The surface covered by the binder combines a stretch of β-strands, a neighboring set of loops rich in proline and phenylalanine, and a scattering of charged side chains. It belongs to a 4Fe-4S ferredoxin-type domain-containing protein from Bacillota. The binder is a 64-residue helical miniprotein that meets this surface with its second and third helices and the loop between them. All structures and binding effects described here are predicted, and none is measured.

Target sequence: MNKQKGFLINLDKCIGCKGCEMACQNEHRLLEKRRRKITGFDDRQRDVSGFISMACNHCESPACIAVCPKHCFKKRRNGIVFHDALHCSGCKSCVGACPFGAPKYITITGKVDKCNMCAERLEHGLQPACTSSCITGALSLINLSANENMYCRLPANIKMAQFTKPSVRFILPNKPKQYWLKADKSGEEGLT

Starting binder sequence: SDYEEAIEKNPDAELMYNIMMKVYKDQAAESYEGLSDEEAEELRKAFMENMEAYMEEIVEALLQ

Predicted starting complex, target first:
Amino acid sequence: MNKQKGFLINLDKCIGCKGCEMACQNEHRLLEKRRRKITGFDDRQRDVSGFISMACNHCESPACIAVCPKHCFKKRRNGIVFHDALHCSGCKSCVGACPFGAPKYITITGKVDKCNMCAERLEHGLQPACTSSCITGALSLINLSANENMYCRLPANIKMAQFTKPSVRFILPNKPKQYWLKADKSGEEGLT
Amino acid sequence: SDYEEAIEKNPDAELMYNIMMKVYKDQAAESYEGLSDEEAEELRKAFMENMEAYMEEIVEALLQ
């Protein structure tokens, strides 16, 4: 069953509260680095500022899988890019290869860590910790197969997107309904 | 597609490019924390060179 999940990020709704960071930190008992991080932005040309919450984008063609000499990364059927830390050598090839900076080298363990989309929570019918903590709805998890062309793909039509095909979608600032620009259709969103 | 082409030719694509560059720089700073200064600088330099080449192609594609 082809059910690619991905994070939907509404750039108009994020207030930068960092609840998603704290929830992720607590859920996974992260040691020294974050899987999910809030970044502030300020675009003077458009007079737009705000915040964006990003972690691993669980790509359709992950660079981390392509470069890992120990084959520690695997793409699961539900679209989660999983990392087997037990076999990780700490070589950091994935850290340099990911265009989003998602894998983190953890000096205490000598191993790489990254977001696993809270796979255990999903198996029990729960949302990821980060989306569950987001009270504005800026960060949610959607089924991309059911919403294939309904949302903006930041790298969807750029060279980087063609290379890794990240499974993240956006609602852009100042354009809350941008994803409906394509010809009208009966698509349904699979928001959690 | 026509939808993808439409978003390529507007300022929102450039906005998202700039946002993603800032996201990457923030993530890379944390990703390289704890490495020796030499090791972190080597990884950062190699990545920035590759990312700059990709981003130049991305901007050209978005602005055509």

Substitutions are always in the binder. Each variant is built on and compared with the reference, the highest-ranked design up to that point, which is initially the starting sequence.

The first variant changes F to V at position 47 and Y to F at position 54, both in helix 3. Binder F47 grazes target G96 and P99, while Y54 lies against target K159. The pair is computed to be favorable and becomes the reference. V47 still grazes G96, F54 now rests on target M160 and F163, and binder N50 gains a hydrogen bond to the G96 backbone. Losing the hydroxyl may suit the ring to these nonpolar neighbors, although the two substitutions are not tested separately.

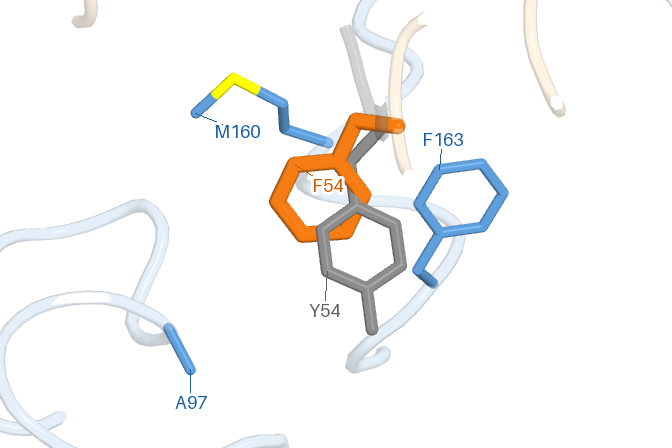
Y to F at position 54 near target A97, M160 and F163, with the old side chain gray, the new one orange and target residues blue. Here and below, any dashes link polar atoms that lie close in one sampled model; the text follows the consensus of the predictions, so the two can differ.

The next variant introduces D to E at position 26 in helix 2 and L to F at position 35 in the loop. D26 forms a salt bridge with target K37 and a hydrogen bond with T39, and L35 touches target Y105. It ranks lower. F35 adds contact with target K92, but E26 merely rests on T39, suggesting that the longer acid is poorly placed for the polar bonds that aspartate makes.

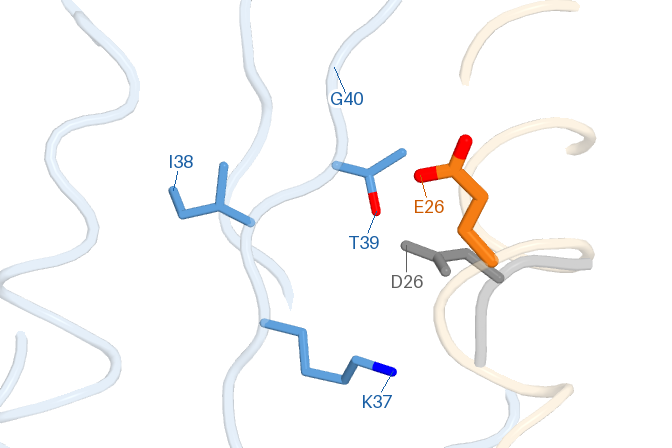
D to E at position 26, with target K37, I38, T39 and G40.

L to F at position 35 is then paired with A to M at position 46, replacing the leucine on target Y105 and a helix 3 alanine that skims target G96. The combination is predicted to be harmful. F35 again reaches K92 and M46 settles against G96, while binder S31 loses its backbone hydrogen bond to target K33. The ring, common to both variants, may disturb the loop.

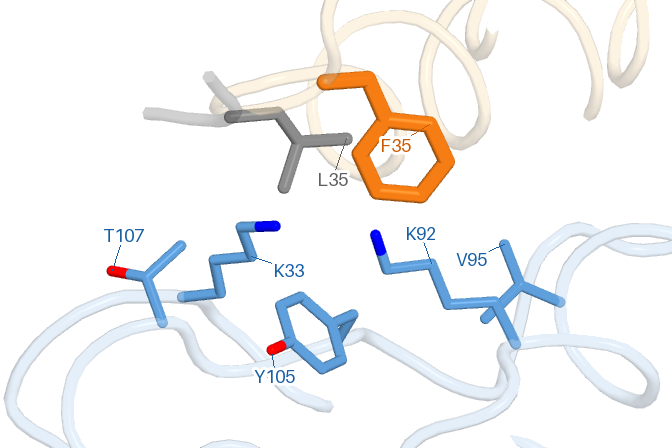
L to F at position 35, with target K33, K92, V95, Y105 and T107.

Two helix 2 substitutions follow, Y to F at position 24 and E to K at position 30. Y24 covers target P99 and F100, and E30 forms salt bridges with target R34 and K37. The variant ranks far lower, with no reliable placement on the target. Charge reversal is a likely cause, since lysine would face a basic patch, but the missing hydroxyl could contribute.

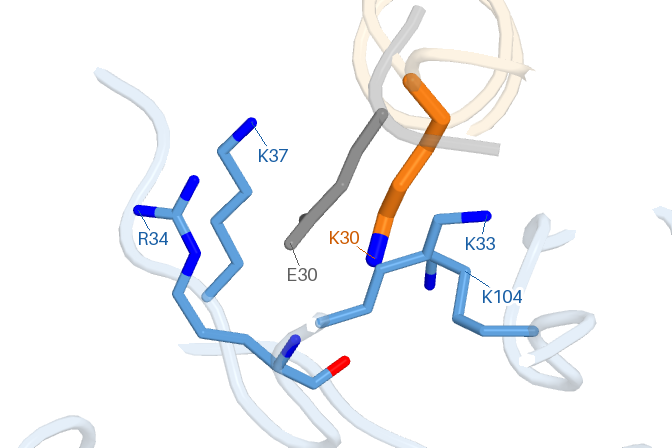
E to K at position 30, overlaid on the reference pose beside target K33, R34, K37 and K104.

Another variant combines M to F at position 16, Y to V at position 24 and L to V at position 62. M16 touches target L11, P155, F170 and L172, Y24 lies on P99 and F100, and L62 has no lasting partner. The result ranks higher, and all three substitutions pass into the reference. The binder shifts, placing F16 against target I158 and F170, V24 against F100 and V62 just within reach of N157. Binder E39 also gains a salt bridge to target K92. An aromatic ring plausibly suits the hydrophobic site around F170, though the benefit may come from the shift as a whole.

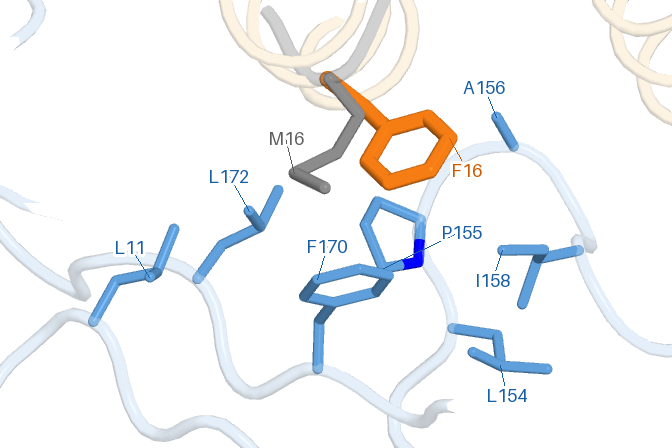
M to F at position 16, with target L11, P155, I158, F170 and L172.

Next come L to Q at position 15 and G to D at position 34. L15, in helix 2, leans on target D43 and R46, and the loop glycine lies at the fringe of target T107. The pair is computed to be strongly unfavorable, and no dependable complex emerges. Glycine may permit a turn that aspartate resists, but this variant cannot assign the loss to either position.

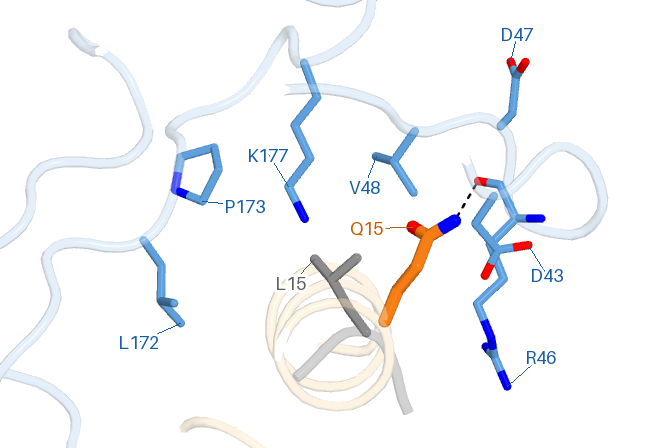
L to Q at position 15, with target D43, R46, V48, L172 and P173.

The following variant carries L to I at position 15, N to L at position 18 and V to I at position 24. In the reference, L15 contacts target D43 and R46, N18 brushes D43, and V24 touches F100. It ranks lower. I15 moves to target V48, L18 to R46, and I24 spans P99 and F100, while binder M51 loses both P99 and F100. The added hydrophobic contact on helix 2 may come at the expense of helix 3.

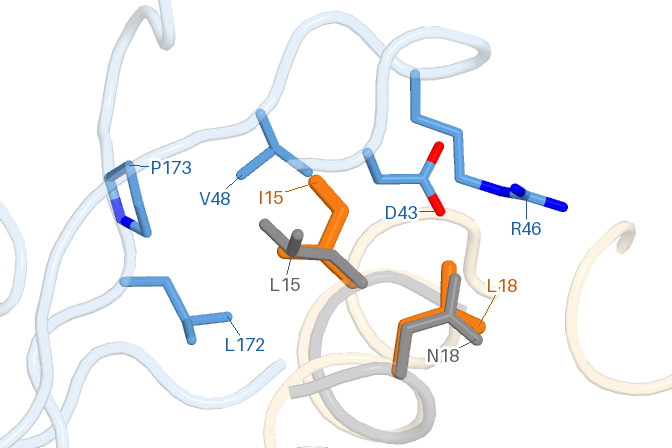
L to I at position 15 and N to L at position 18, with target D43, R46 and V48.

In helix 3, N to K at position 50 is combined with E to Q at position 57. N50 hydrogen-bonds to the backbone of target G96 and A97, and E57 to that of Q162 and F163. These substitutions are predicted to be harmful. K50 touches A97 and P99 without the hydrogen bonds, and Q57 keeps only the bond to F163. Both original side chains appear well matched to exposed target backbone.

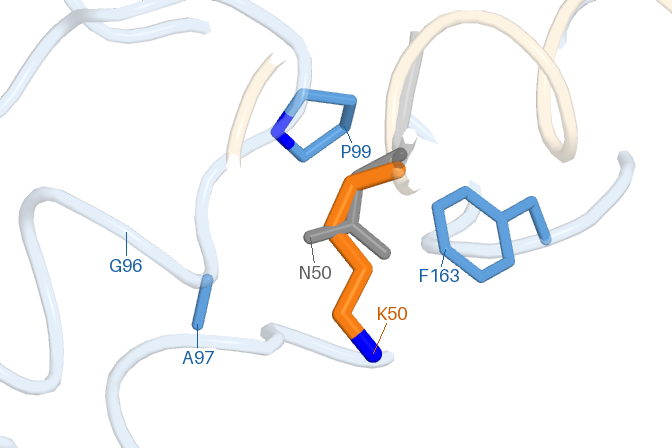
N to K at position 50, with target G96, A97, P99 and F163.

S to Y at position 31 is tested with N to A at position 50. S31, at the end of helix 2, touches target K104 and bonds through its backbone to K33, while N50 holds the G96 and A97 backbone. The variant ranks far lower and has no trustworthy pose. Alanine cannot replace the amide's hydrogen bonds, and tyrosine may be too large for the serine's site.

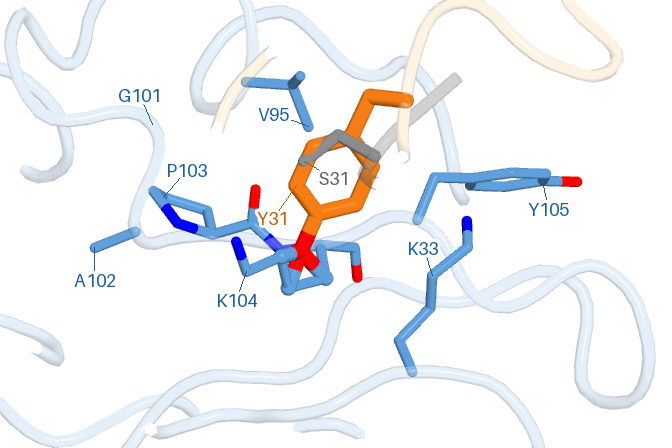
S to Y at position 31, with target K33, V95, G101, K104 and Y105.

D to N at position 26 and F to A at position 54 alter both helices. D26 pairs with target K37 and T39, and F54 now sits among target F100, I158, A161, F163 and P166. The computed effect is strongly unfavorable. N26 hydrogen-bonds to both partners but lacks the salt bridge, whereas A54 only grazes F163, and neighboring binder M51 and A53 lose contacts. Emptying the hydrophobic pocket is probably the larger cost.

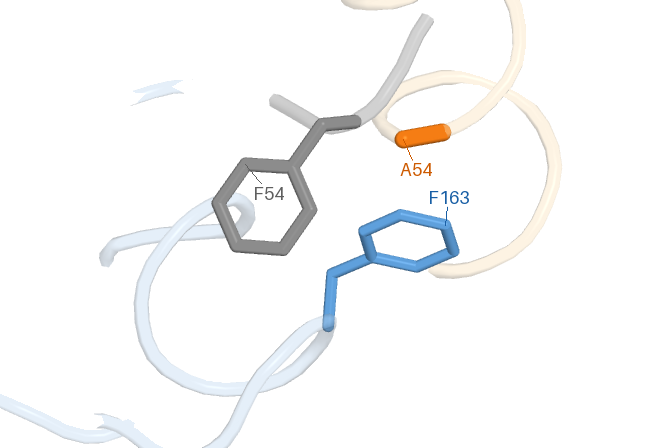
F to A at position 54, with the old binder overlaid on the new pose beside target F163.

The next pair, D to N at position 12 and E to L at position 30, replaces two helix 2 acids. D12 forms a salt bridge with target R46, and E30 with R34 and K37. The variant ranks far lower, without a credible bound arrangement. Either lost charge could matter, and leucine would also give up the hydrogen bond from E30 to the R34 backbone.

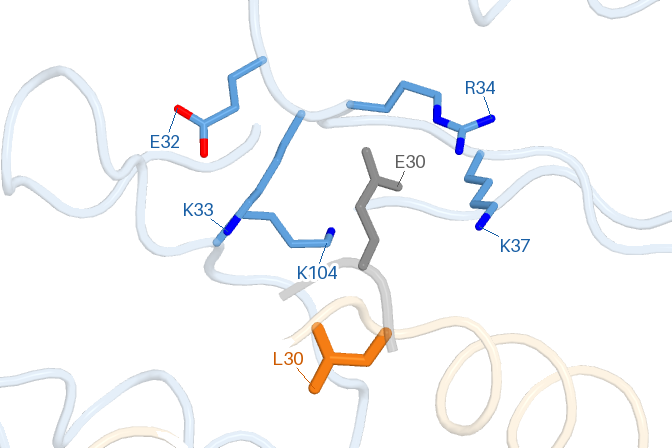
E to L at position 30, overlaid on the reference pose beside target K33, R34, K37 and K104.

Helix 3 then receives L to S at position 43, N to W at position 50 and A to M at position 61. L43 rests on target V95, N50 bonds to G96 and A97, and A61 contacts N157 and M160. Together they are predicted to be very harmful. The binder shifts, with W50 against target P99, F100, L154 and P155, S43 scarcely touching, and M61 without a stable partner. The tryptophan's new contacts apparently cannot offset the anchors lost along the helix.

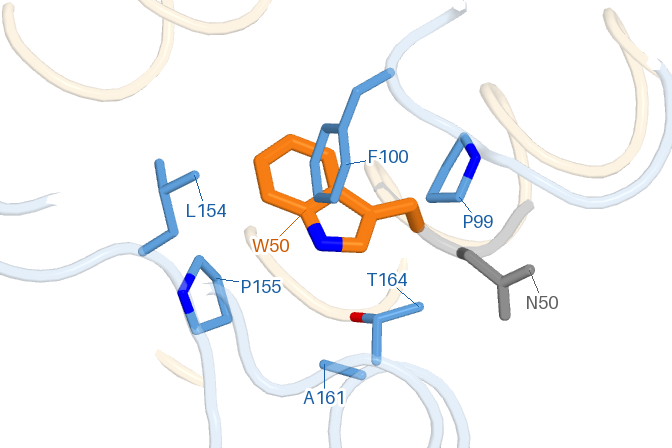
N to W at position 50, with the old binder overlaid on the new pose beside target P99, F100, L154 and P155.

A further variant brings D to Y at position 12, N to Q at position 50 and M to D at position 51. D12 pairs with target R46, N50 bonds to the G96 and A97 backbone, and M51 covers P99 and F100. It ranks far lower, and its position on the target is unresolved. A carboxylate against proline and phenylalanine is likely costly, though the other substitutions also disturb established interactions.

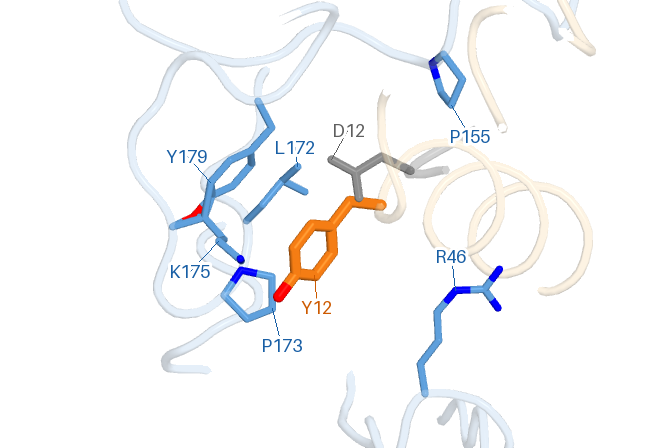
D to Y at position 12, with target R46, P155, L172, P173 and K175.

D to S at position 26 is paired with S to F at position 31, replacing the partner of target K37 and T39 and the small residue beside K33 and K104. This is computed to be strongly unfavorable, again without a reliable complex. Serine cannot form the salt bridge, and the ring at position 31 may crowd the target, as suspected for tyrosine.

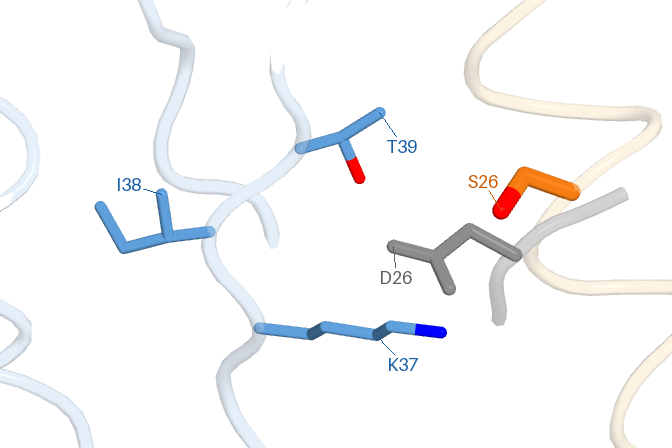
D to S at position 26, with target K37, I38 and T39.

Q to N at position 27 and I to V at position 58 each shorten a side chain. Q27, in helix 2, hydrogen-bonds to target K104 and the backbone of target M54, while I58, in helix 3, contacts N157 and I158. The pair is predicted to be helpful and is carried forward as the reference. Both new residues touch the target only lightly, and the glutamine's hydrogen bonds disappear. Binder F54 gains contact with target P99, but the contacts do not clearly explain the improvement.

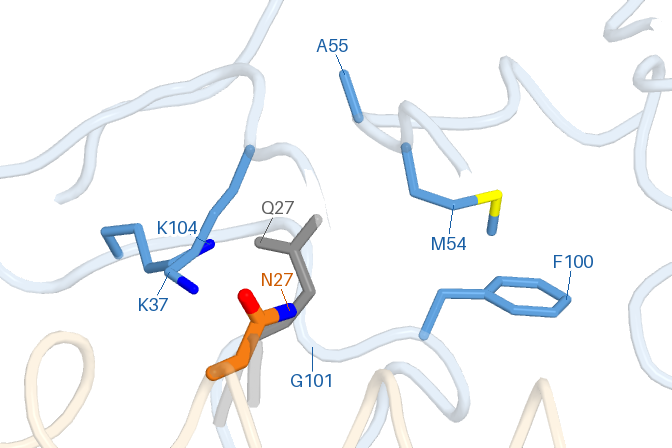
Q to N at position 27, with target K37, M54, F100, G101 and K104.

The next variant contains M to R at position 20, V to Y at position 23 and A to W at position 46. These residues lie on target F170, on T39 and M54, and on G96, respectively. It ranks far lower, and no convincing pose is found. A charge at a hydrophobic contact and bulky rings at close-fitting sites are all plausible causes.

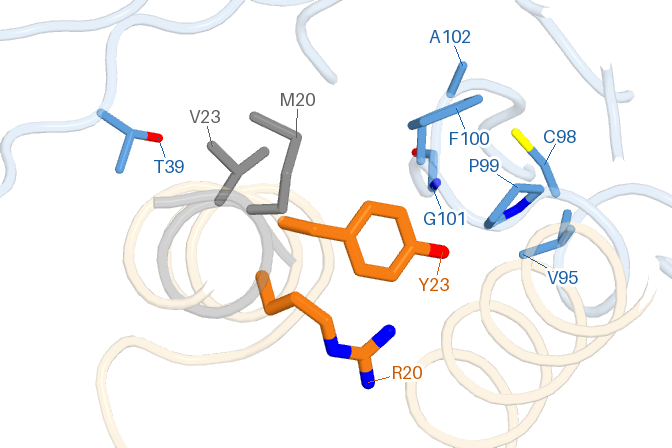
M to R at position 20 and V to Y at position 23, overlaid on the reference pose near target T39, P99 and F100.

L to Q at position 15 returns with L to K at position 43. L15 now touches target D43 and P173, and binder L43 rests on V95. The predicted effect is very harmful. Neither new residue keeps a steady contact, and binder M20 loses target F170. Lysine, like serine before it, may be a poor replacement for leucine against V95.

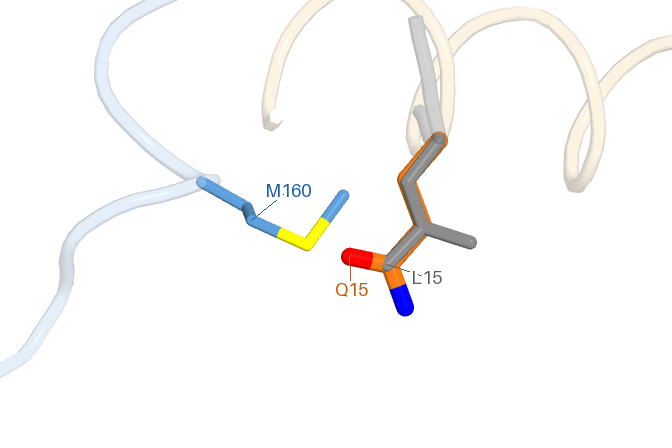
L to Q at position 15, with the old binder overlaid on the new pose and target M160 drawn.

L to Q at position 15 is also combined with A to M at position 46, replacing the residues on target D43 and P173 and on G96. The pair is predicted to be harmless but brings no gain, so the reference stays. Q15 contacts target R46 and P173, and M46 remains on G96. Both substitutions can therefore be accommodated, which points to their earlier partners at positions 34, 35 and 43 as the likelier sources of harm.

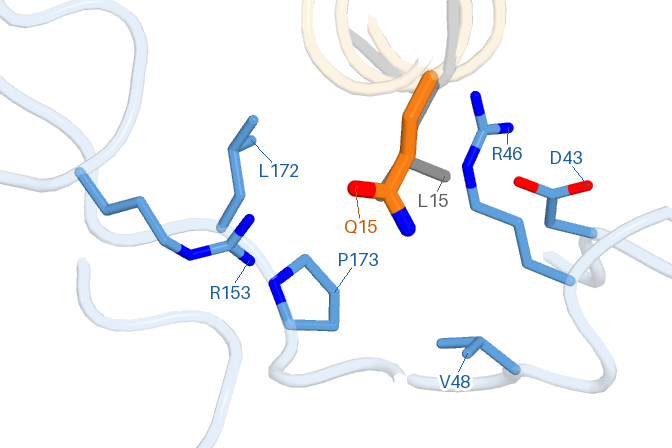
L to Q at position 15, with target D43, R46, V48, L172 and P173.

The best design overall is the reference that acquired N27 and V58, and it also carries F16, V24, V47, F54 and V62. It ranks far higher than the start, and its interface is predicted with confidence.

Final binder sequence: SDYEEAIEKNPDAELFYNIMMKVVKDNAAESYEGLSDEEAEELRKAVMENMEAFMEEVVEAVLQ

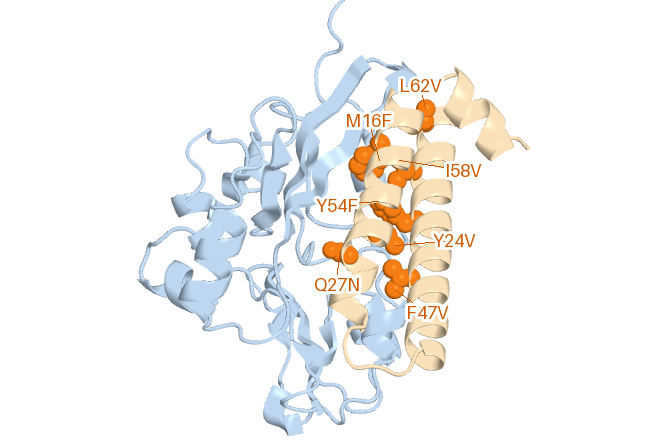
The final complex, with the target pale blue, the binder pale orange and side chains that differ from the start as orange spheres.

The predictions favor a binder that fills this target's hydrophobic sites while meeting its nearby charges and exposed backbone. On helix 2, that means F16 and M20 against target F170, a compact V23 on T39 and M54, aspartate at position 26 for K37 and T39, and glutamate at position 30 for R34. On helix 3, it means leucine at position 43 on target V95, methionine at position 51 on P99 and F100, and phenylalanine at position 54 in the pocket formed by F100, I158 and F163. Asparagine at position 50 and glutamate at position 57 supply hydrogen bonds to the target backbone, and every variant that replaces N50 ranks lower.

Smaller side chains at positions 24, 27, 47, 58 and 62 accompany the predicted gains, while positions 15 and 46 allow some latitude. The predictions disfavor aromatic rings at positions 31 and 35, removal of the acids facing the basic patch, and charged residues at the hydrophobic contacts. Because every variant carries several substitutions, these preferences are inferred from combinations and are firmest where a pattern recurs.